Researcher: The target is an SRPBCC family protein from Actinomycetes.

Target sequence: MMGVMTVTATGAATPELAWRRSYYLQRWTAWAPHLTGVDADTPTLAAGTRGRVEILRIATARFRILRVNPQARTWTWRVRVGPLNLLLDHGLDELPTGTRAWVRIRGPWLILALYRPLMWWALRRLVSATNLGTTLGTDKT

Starting minibinder sequence: DDDDDDDDLSDSERKRKLKKFVKRFAKGMQRLARRQLEDDDDGDSAEARAAMEEMLEVSEAVLDAL

The two are predicted to dock like this:
């Protein structure tokens, strides 16, 4: 019972800032509120990178980065957590006033329905002009 | 990566594990959404509040369906 869902959000962050938040894997926990830890074999977003993310402190998911296109600001990864296998395509589009982030998620429809509002919130934080990792003074534009 | 145990799971065992995971995830989402609504300073727009309320609604609907 597989489905496909696309989630988008817009915000005032520049595409460069939003891309940096995606590109440096240790920054994921600053904008994705359901991710509580990241451990990967590279510090940056690269095809072939493998790692683990801790989700809501209740589960560890294994992931593999499949494709990264820095020029288009798109990337793709596969995530396994328990019996779930999710395929996610991400991208950032430039807008006159900021950035549109999008994600296309392929997986069981029940999980997609649960993920939809949470993923919107994560994308909203990803493109927020307030640097969530630097609201306490770490990263400045 | 040699985990022949997972390869041998029956369909009913796989469905049971999925159901357990979905229940845990839905409850975790509810806790997160409730915390954010309680704190309300966090960006606080009507859109963010609507998203937290949707997280609660969808989580409840999923838990009722299981």
């Amino acid at each position: 019972m597989m489905g496909v869902m696309t989630v988008t959000a817009t915000g005032a962050a520049t595409p460069e800032l939003a891309w940096r938040r995606s590109y440096y894997l240790q920054r994921w926990t600053a904008w994705a509120p359901h991710l509580t830890g990241v451990d990967a074999d590279t510090p940056t977003l690269a095809a072939g990178t493998r790692g683990r993310v801790e989700i809501l402190r209740i589960a560890t998911a294994r992931f593999r980065i499949l494709r990264v296109n820095p020029q288009a600001r798109t990337w793709t990864w596969r995530v396994r957590v328990g019996p779930l296998n999710l395929l996610l395509d991400h991208g950032l589009d430039e807008l006159p006033t900021g950035t549109r982030a999008w994600v296309r998620i392929r997986g069981p429809w029940l999980i997609l329905a649960l993920y939809r509002p949470l993923m919107w919130w994560a994308l909203r934080r990803l493109v927020s002009a307030t640097n969530l990792g630097t609201t306490l003074g770490t990263d400045k534009t | 990566d040699d985990d022949d145990d997972d390869d041998d799971l029956s369909d009913s065992e796989r469905k049971r594990k999925l159901k357990k995971f979905v229940k845990r995830f839905a409850k975790g989402m509810q806790r997160l959404a409730r915390r954010q609504l309680e704190d309300d300073d966090d960006g606080d727009s009507a859109e963010a509040r609507a998203a937290m309320e949707e997280m609660l609604e969808v989580s409840e609907a999923v838990l009722d369906a299981l």

Modeller: All structures and binding effects here come from computed models of the complex, not from measurements.

Researcher: F21, in the binder's first helix, rests against the target's V81 and L84. How is predicted binding affected by F21L?

Modeller: It isn't, really. Leucine reaches the same two residues, which suggests that a nonpolar side chain can serve here without a ring. The starting design remains the parent sequence.

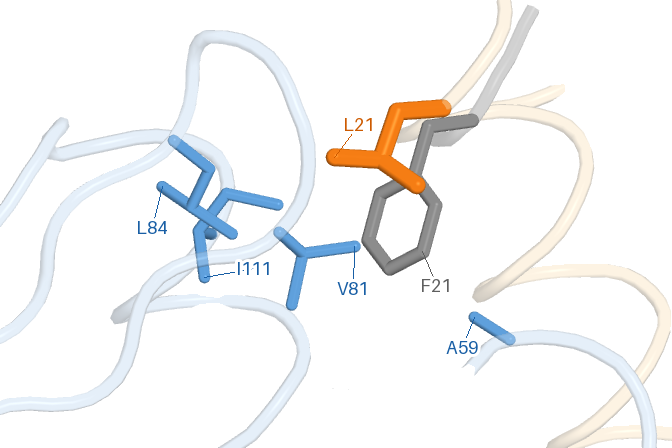
F21L beside the target's V81 and L84, with the old side chain gray, the new one orange and target residues blue. Each close-up shows one of several predicted models, with close polar atoms joined by dashes; some don't hold up in repeat predictions, and the text doesn't count them.

Researcher: The binder's R24, also in the first helix, lies against the target's I58 and hydrogen-bonds to its backbone. Can you tell me whether R24M improves affinity?

Modeller: No, predicted affinity is steady. Methionine keeps the contact with I58 but loses the hydrogen bond, so that bond seems dispensable. R24 stays.

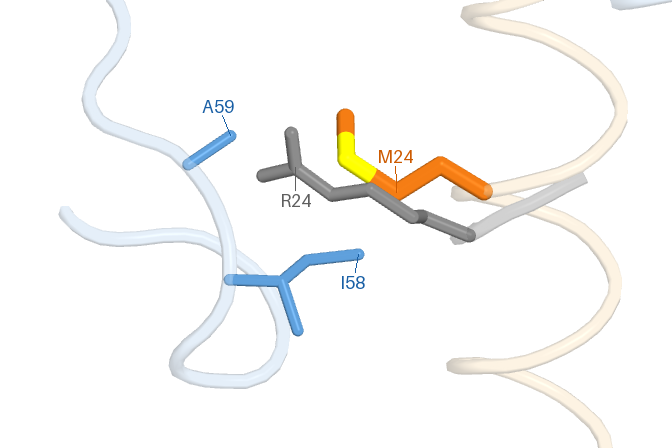
R24M with the target's I58 and A59.

Researcher: M29, further along that binder helix, meets the target's L114 and L118. Would M29Y help or hurt the interaction?

Modeller: Hurt, according to the prediction. Tyrosine touches both leucines and adds a hydrogen bond to the backbone of L114. The contacts don't explain the drop, though a rigid ring with a polar tip may fit poorly among leucines. The mutation is dropped.

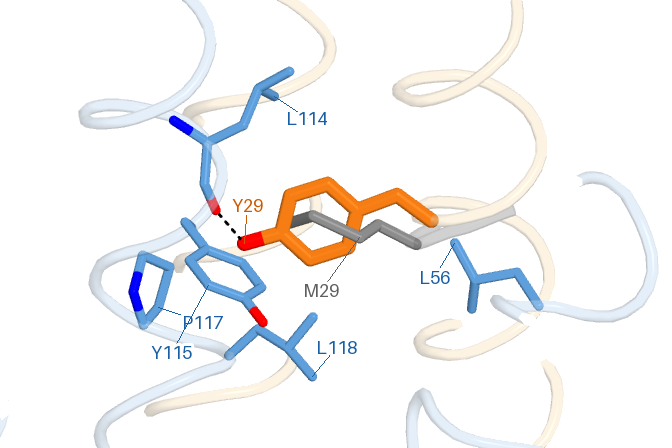
M29Y near the target's L114, Y115 and L118.

Researcher: In the binder's first helix, F25 sits among the target's I55, L56, L114, Y115 and L118, while Q36 touches the target's W121. Would F25N+Q36K make a stronger or weaker binder?

Modeller: Weaker, in the model. Asparagine hydrogen-bonds to Y115 but leaves the other four, and lysine only grazes W121. The binder's L32 also loses the target's P33 and W121. Putting a small polar group in a greasy patch is a plausible cost, but this candidate can't separate the two mutations. Neither is kept.

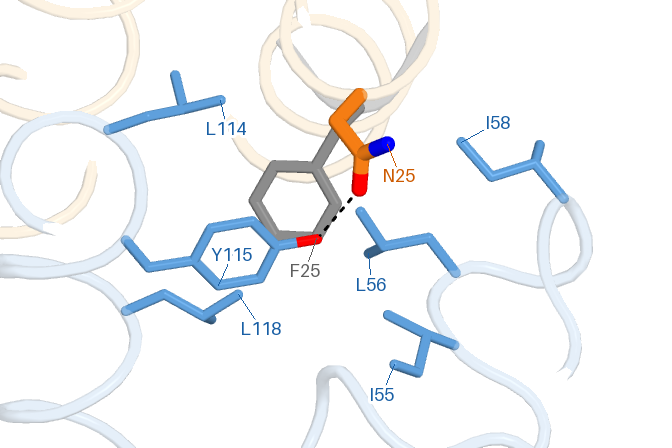
F25N among the target's I55, L56, L114, Y115 and L118.

Researcher: L18, early in the binder's first helix, contacts the target's P83 and L84. Suppose I say L18F would impair recognition. True?

Modeller: Not true; recognition is predicted to improve. Phenylalanine gives up P83, keeps L84 and reaches the target's P108, L110 and I111. The larger ring probably covers nonpolar surface that leucine leaves open. This candidate becomes the parent sequence.

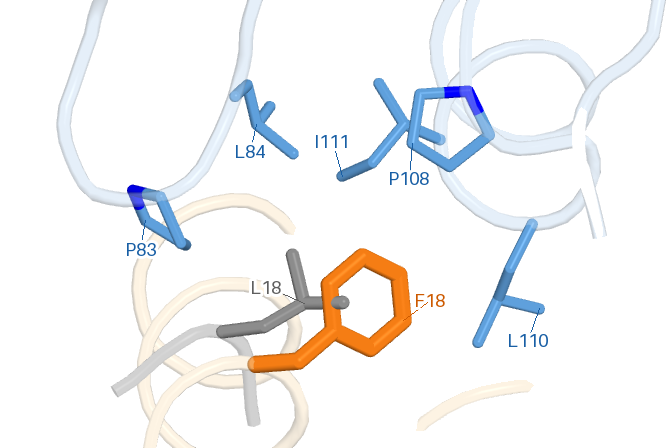
L18F with the target's P83, L84, P108, L110 and I111.

Researcher: In this parent, the binder's F25 lies against the target's L56, L114 and Y115. What does F25A do to binding?

Modeller: It lowers predicted binding. Alanine only brushes that patch, and the binder's V62 loses the target's L110 and L114. Both replacements at 25 shrink the side chain, and both candidates suffer, suggesting that the site needs nonpolar bulk. F25 stays.

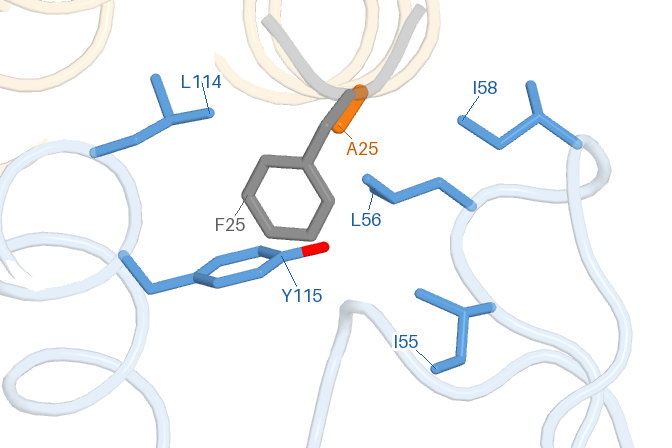
F25A facing the target's L56, I58, L114 and Y115.

Researcher: The binder's F21 now touches the target's V81, P83, L84 and I111, and its M29 touches the target's L114 and L118. Does F21I+M29L improve affinity?

Modeller: No, computed affinity holds steady. Isoleucine retains only V81 and P83, while leucine keeps both of methionine's partners and adds the target's L56. Either both positions tolerate these nonpolar swaps or their effects cancel. The parent sequence is unchanged.

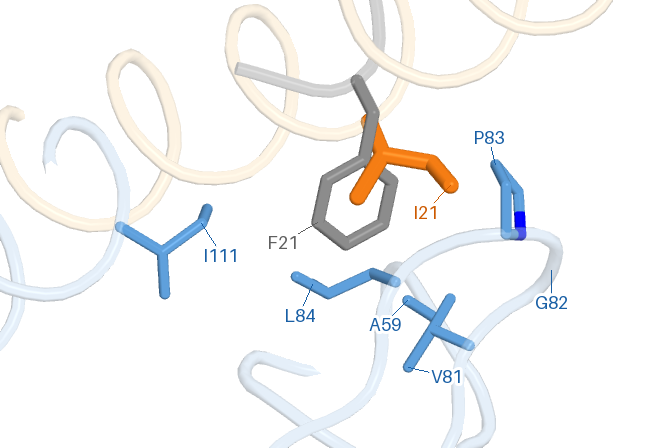
F21I near the target's V81, P83, L84 and I111.

Researcher: The binder's V22, in the first helix, meets the target's L110 and I111, and its V58, in the second, meets the target's L114. Would V22G+V58A help or hurt?

Modeller: Hurt, and the predicted loss is large. Glycine makes no lasting contact, and alanine merely skims the target's A113 and L114. Both mutations remove nonpolar bulk from the same target helix, and glycine may also loosen the binder's own helix. Their shares of the loss are unknown, and both valines stay.

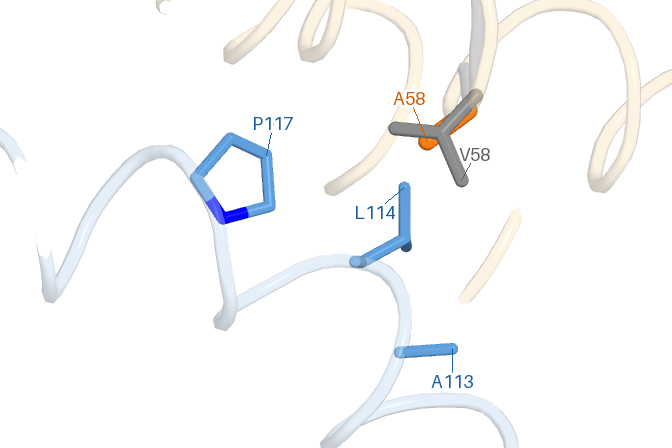
V58A beside the target's A113, L114 and P117.

Researcher: Take the binder's M29 again, against the target's L114 and L118. With M29V, would you call the binder stronger or weaker?

Modeller: Neither; it is predicted to be comparable. Valine makes only glancing contact with the target's L56 and L114. Given the leucine and tyrosine candidates, this position seems to accept various aliphatic side chains more readily than a bulky ring. M29 is retained.

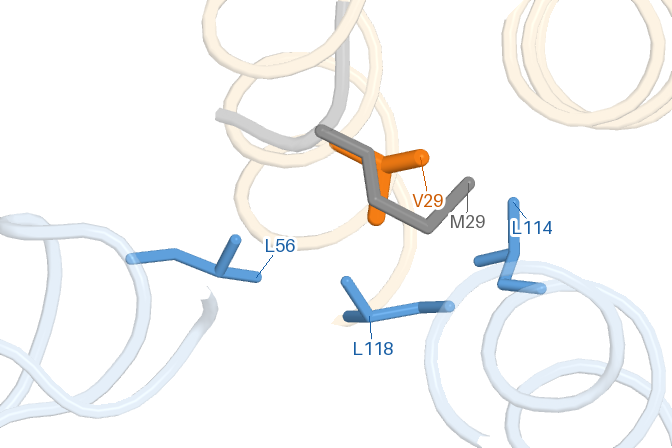
M29V with the target's L56, L114 and L118.

Researcher: The binder's S45, in a loop, has no stable target contact, and its M52, in the second helix, leans on the target's W121. S45D+M52E would impair recognition: true?

Modeller: True, the model has recognition impaired. Aspartate makes no lasting contact either, and glutamate still lies against W121. A carboxylate may pay a price for shedding water beside that ring, but the effect of S45D can't be separated out. Both are discarded.

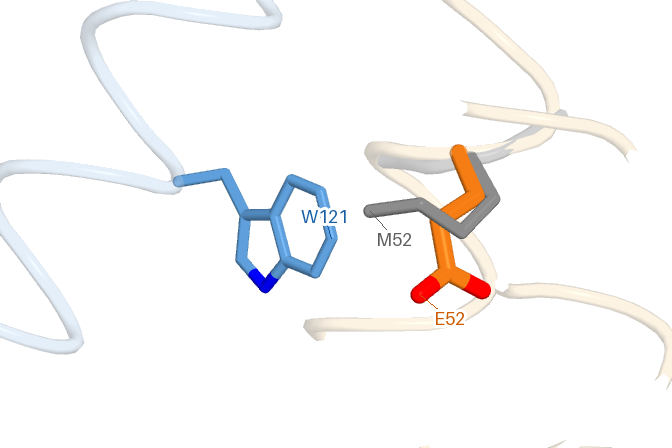
M52E against the target's W121.

Researcher: G28, in the binder's first helix, just brushes the target's L56 and I58, and S59, in its second, just brushes the target's L114. How does G28A+S59R affect binding?

Modeller: Very negatively, in the prediction. Alanine settles against L56 and I58, while arginine still hardly reaches L114. The binder's V22 loses the target's L110, and its L32 loses the target's W121. A long charged side chain might disturb how the helices sit, but this candidate alone can't single out either mutation. The parent sequence stands.

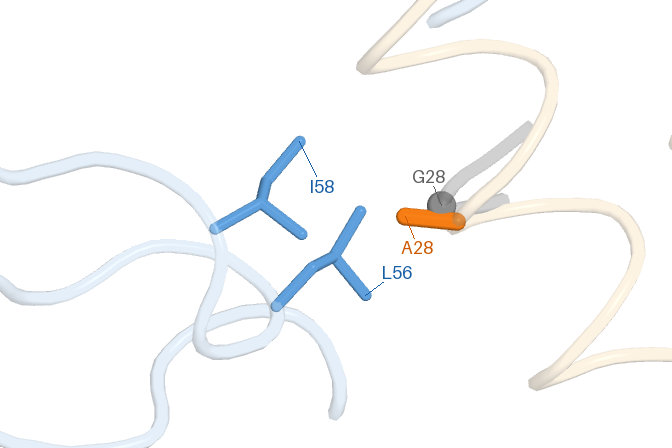
G28A next to the target's L56 and I58.

Researcher: V62, late in the binder's second helix, contacts the target's L110 and L114. Does V62I raise affinity?

Modeller: No, modelled affinity is about the same. Isoleucine touches the same leucines, so its extra carbon apparently finds little more to cover. V62 stays.

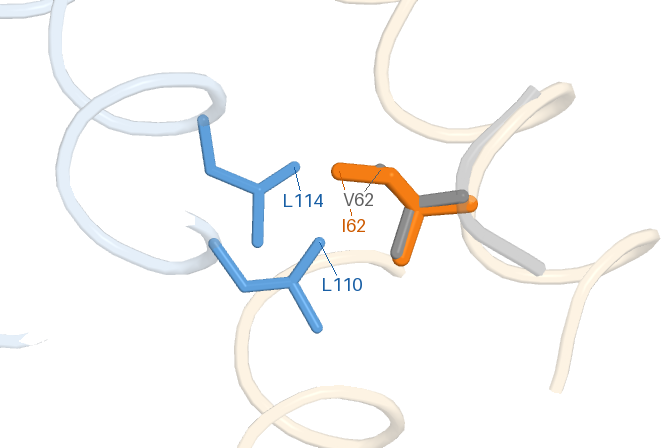
V62I with the target's L110 and L114.

Researcher: The binder's G28 has only that light touch on the target's L56 and I58, and its A48, in the second helix, has no persistent contact. Would G28A+A48V help or hurt?

Modeller: Help, by the prediction. Alanine nestles against L56 and I58, and valine reaches the target's W120 and W121. Both plausibly fill small gaps over nonpolar surface, and alanine also favors a helix more than glycine does. Neither is tested alone, so the credit goes to the pair, though the result points to S59R as the likelier cause of the earlier large loss. This candidate, which also carries L18F, becomes the parent sequence.

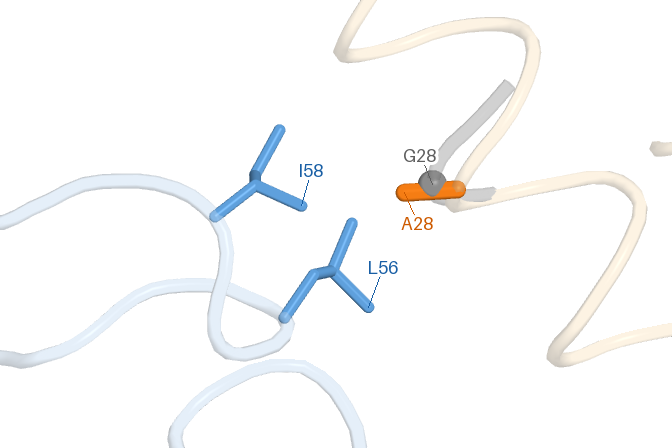
G28A facing the target's L56 and I58.

Researcher: L32, in the binder's first helix, lies among the target's P33, L56 and W121. Would L32F give a stronger or weaker binder?

Modeller: A weaker one is predicted. Phenylalanine keeps all three partners and adds the target's L118, so lost contacts aren't the explanation. The ring may crowd a space that leucine already fills. L32 is kept.

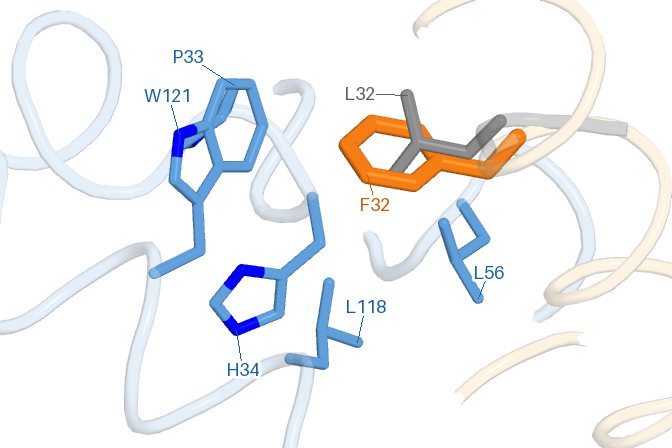
L32F among the target's P33, L56, L118 and W121.

Researcher: D6, in the binder's N-terminal loop, grazes the target's G82 and P83, and the binder's L32 has the partners just described. Is it true that D6Y+L32F would impair recognition?

Modeller: True, predicted recognition is impaired. Tyrosine lies against G82 and P83, and phenylalanine again adds the target's L118. The result resembles L32F alone, so the tyrosine doesn't appear to rescue it. Neither is carried forward.

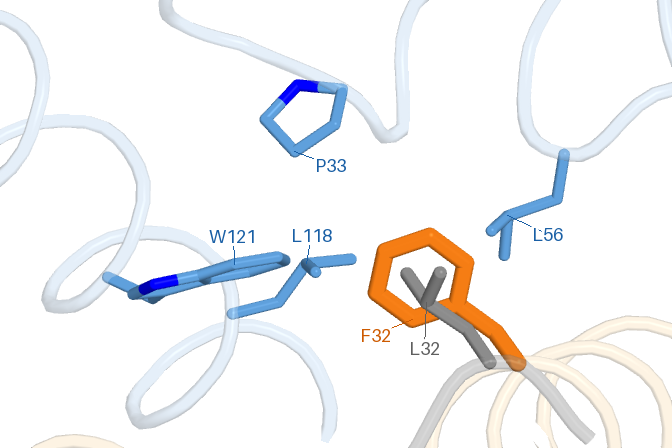
L32F with the target's P33, L56, L118 and W121.

Researcher: And how is binding affected by D6Y alone, starting from that same faint contact with the target's G82 and P83?

Modeller: Hardly at all, in the model. Tyrosine again makes fuller contact with both, but this may be worth little on a loop that is probably mobile. That supports L32F as the cause of the pair's decline. The parent sequence keeps D6.

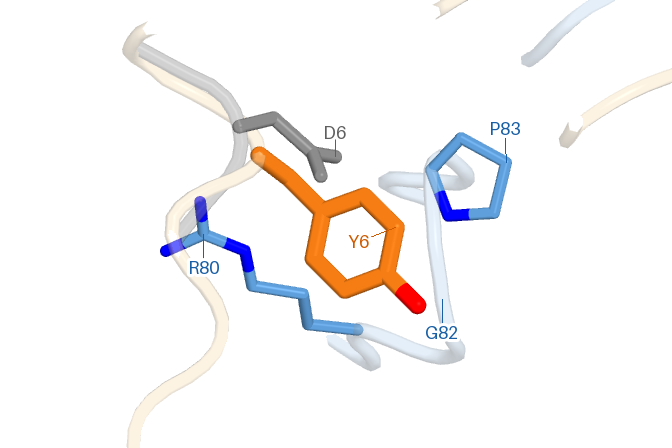
D6Y near the target's R80, G82 and P83.

Researcher: E47, in the binder's second helix, rests on the target's W120 and forms a salt bridge with the target's R124. Does E47D improve affinity?

Modeller: No, predicted affinity is level. Aspartate preserves both interactions, and the binder's S45 gains a hydrogen bond to R124 without evident benefit. Either length of acidic side chain seems to serve, and E47 stays.

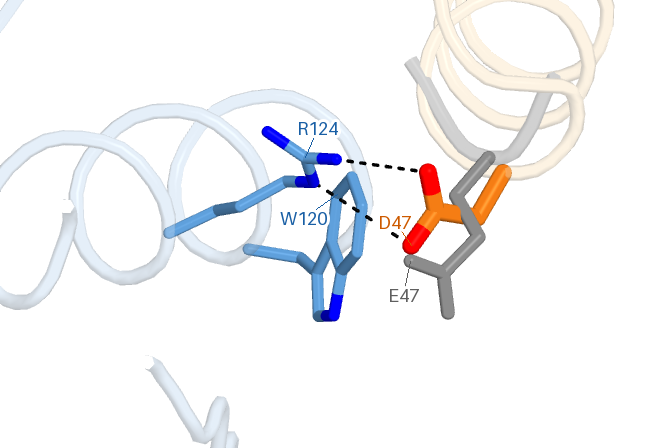
E47D with the target's W120 and R124.

Researcher: Which design comes out best overall?

Modeller: The one carrying L18F+G28A+A48V. It is predicted to bind better than the starting design, with a confidently modelled interface.

Its sequence is: DDDDDDDDLSDSERKRKFKKFVKRFAKAMQRLARRQLEDDDDGDSAEVRAAMEEMLEVSEAVLDAL

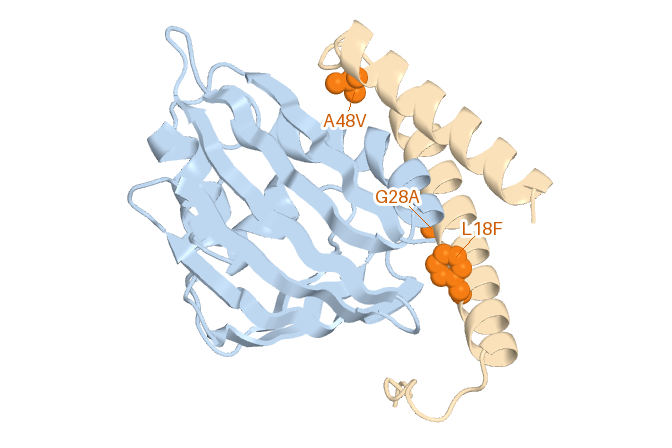
The final complex, with the target pale blue, the binder pale orange and the side chains that differ from the start as orange spheres.

Researcher: What does this target want from a binder?

Modeller: The predictions favor two helices laying nonpolar side chains over the target's helical stretch from L110 to W121 and the neighbouring patches around L56 and L84. On the binder, they favor an aromatic ring at 18, bulky phenylalanine at 25 and leucine at 32. Judging from paired mutations, they also favor keeping the valines at 22 and 58 and methionine at 52, and combining alanine at 28 with valine at 48.

Binder positions 21, 29 and 62 tolerate several nonpolar side chains. Position 24 can do without its hydrogen bond, and either acid at 47 pairs with the target's R124.

The models argue against shrinking binder residue 25, trimming 22 and 58 together, or placing tyrosine at 29 or phenylalanine at 32. Less certainly, they disfavor charge at 52 or 59. An extra contact or hydrogen bond is no guarantee of better predicted binding; what seems to count is nonpolar bulk sized to the space available.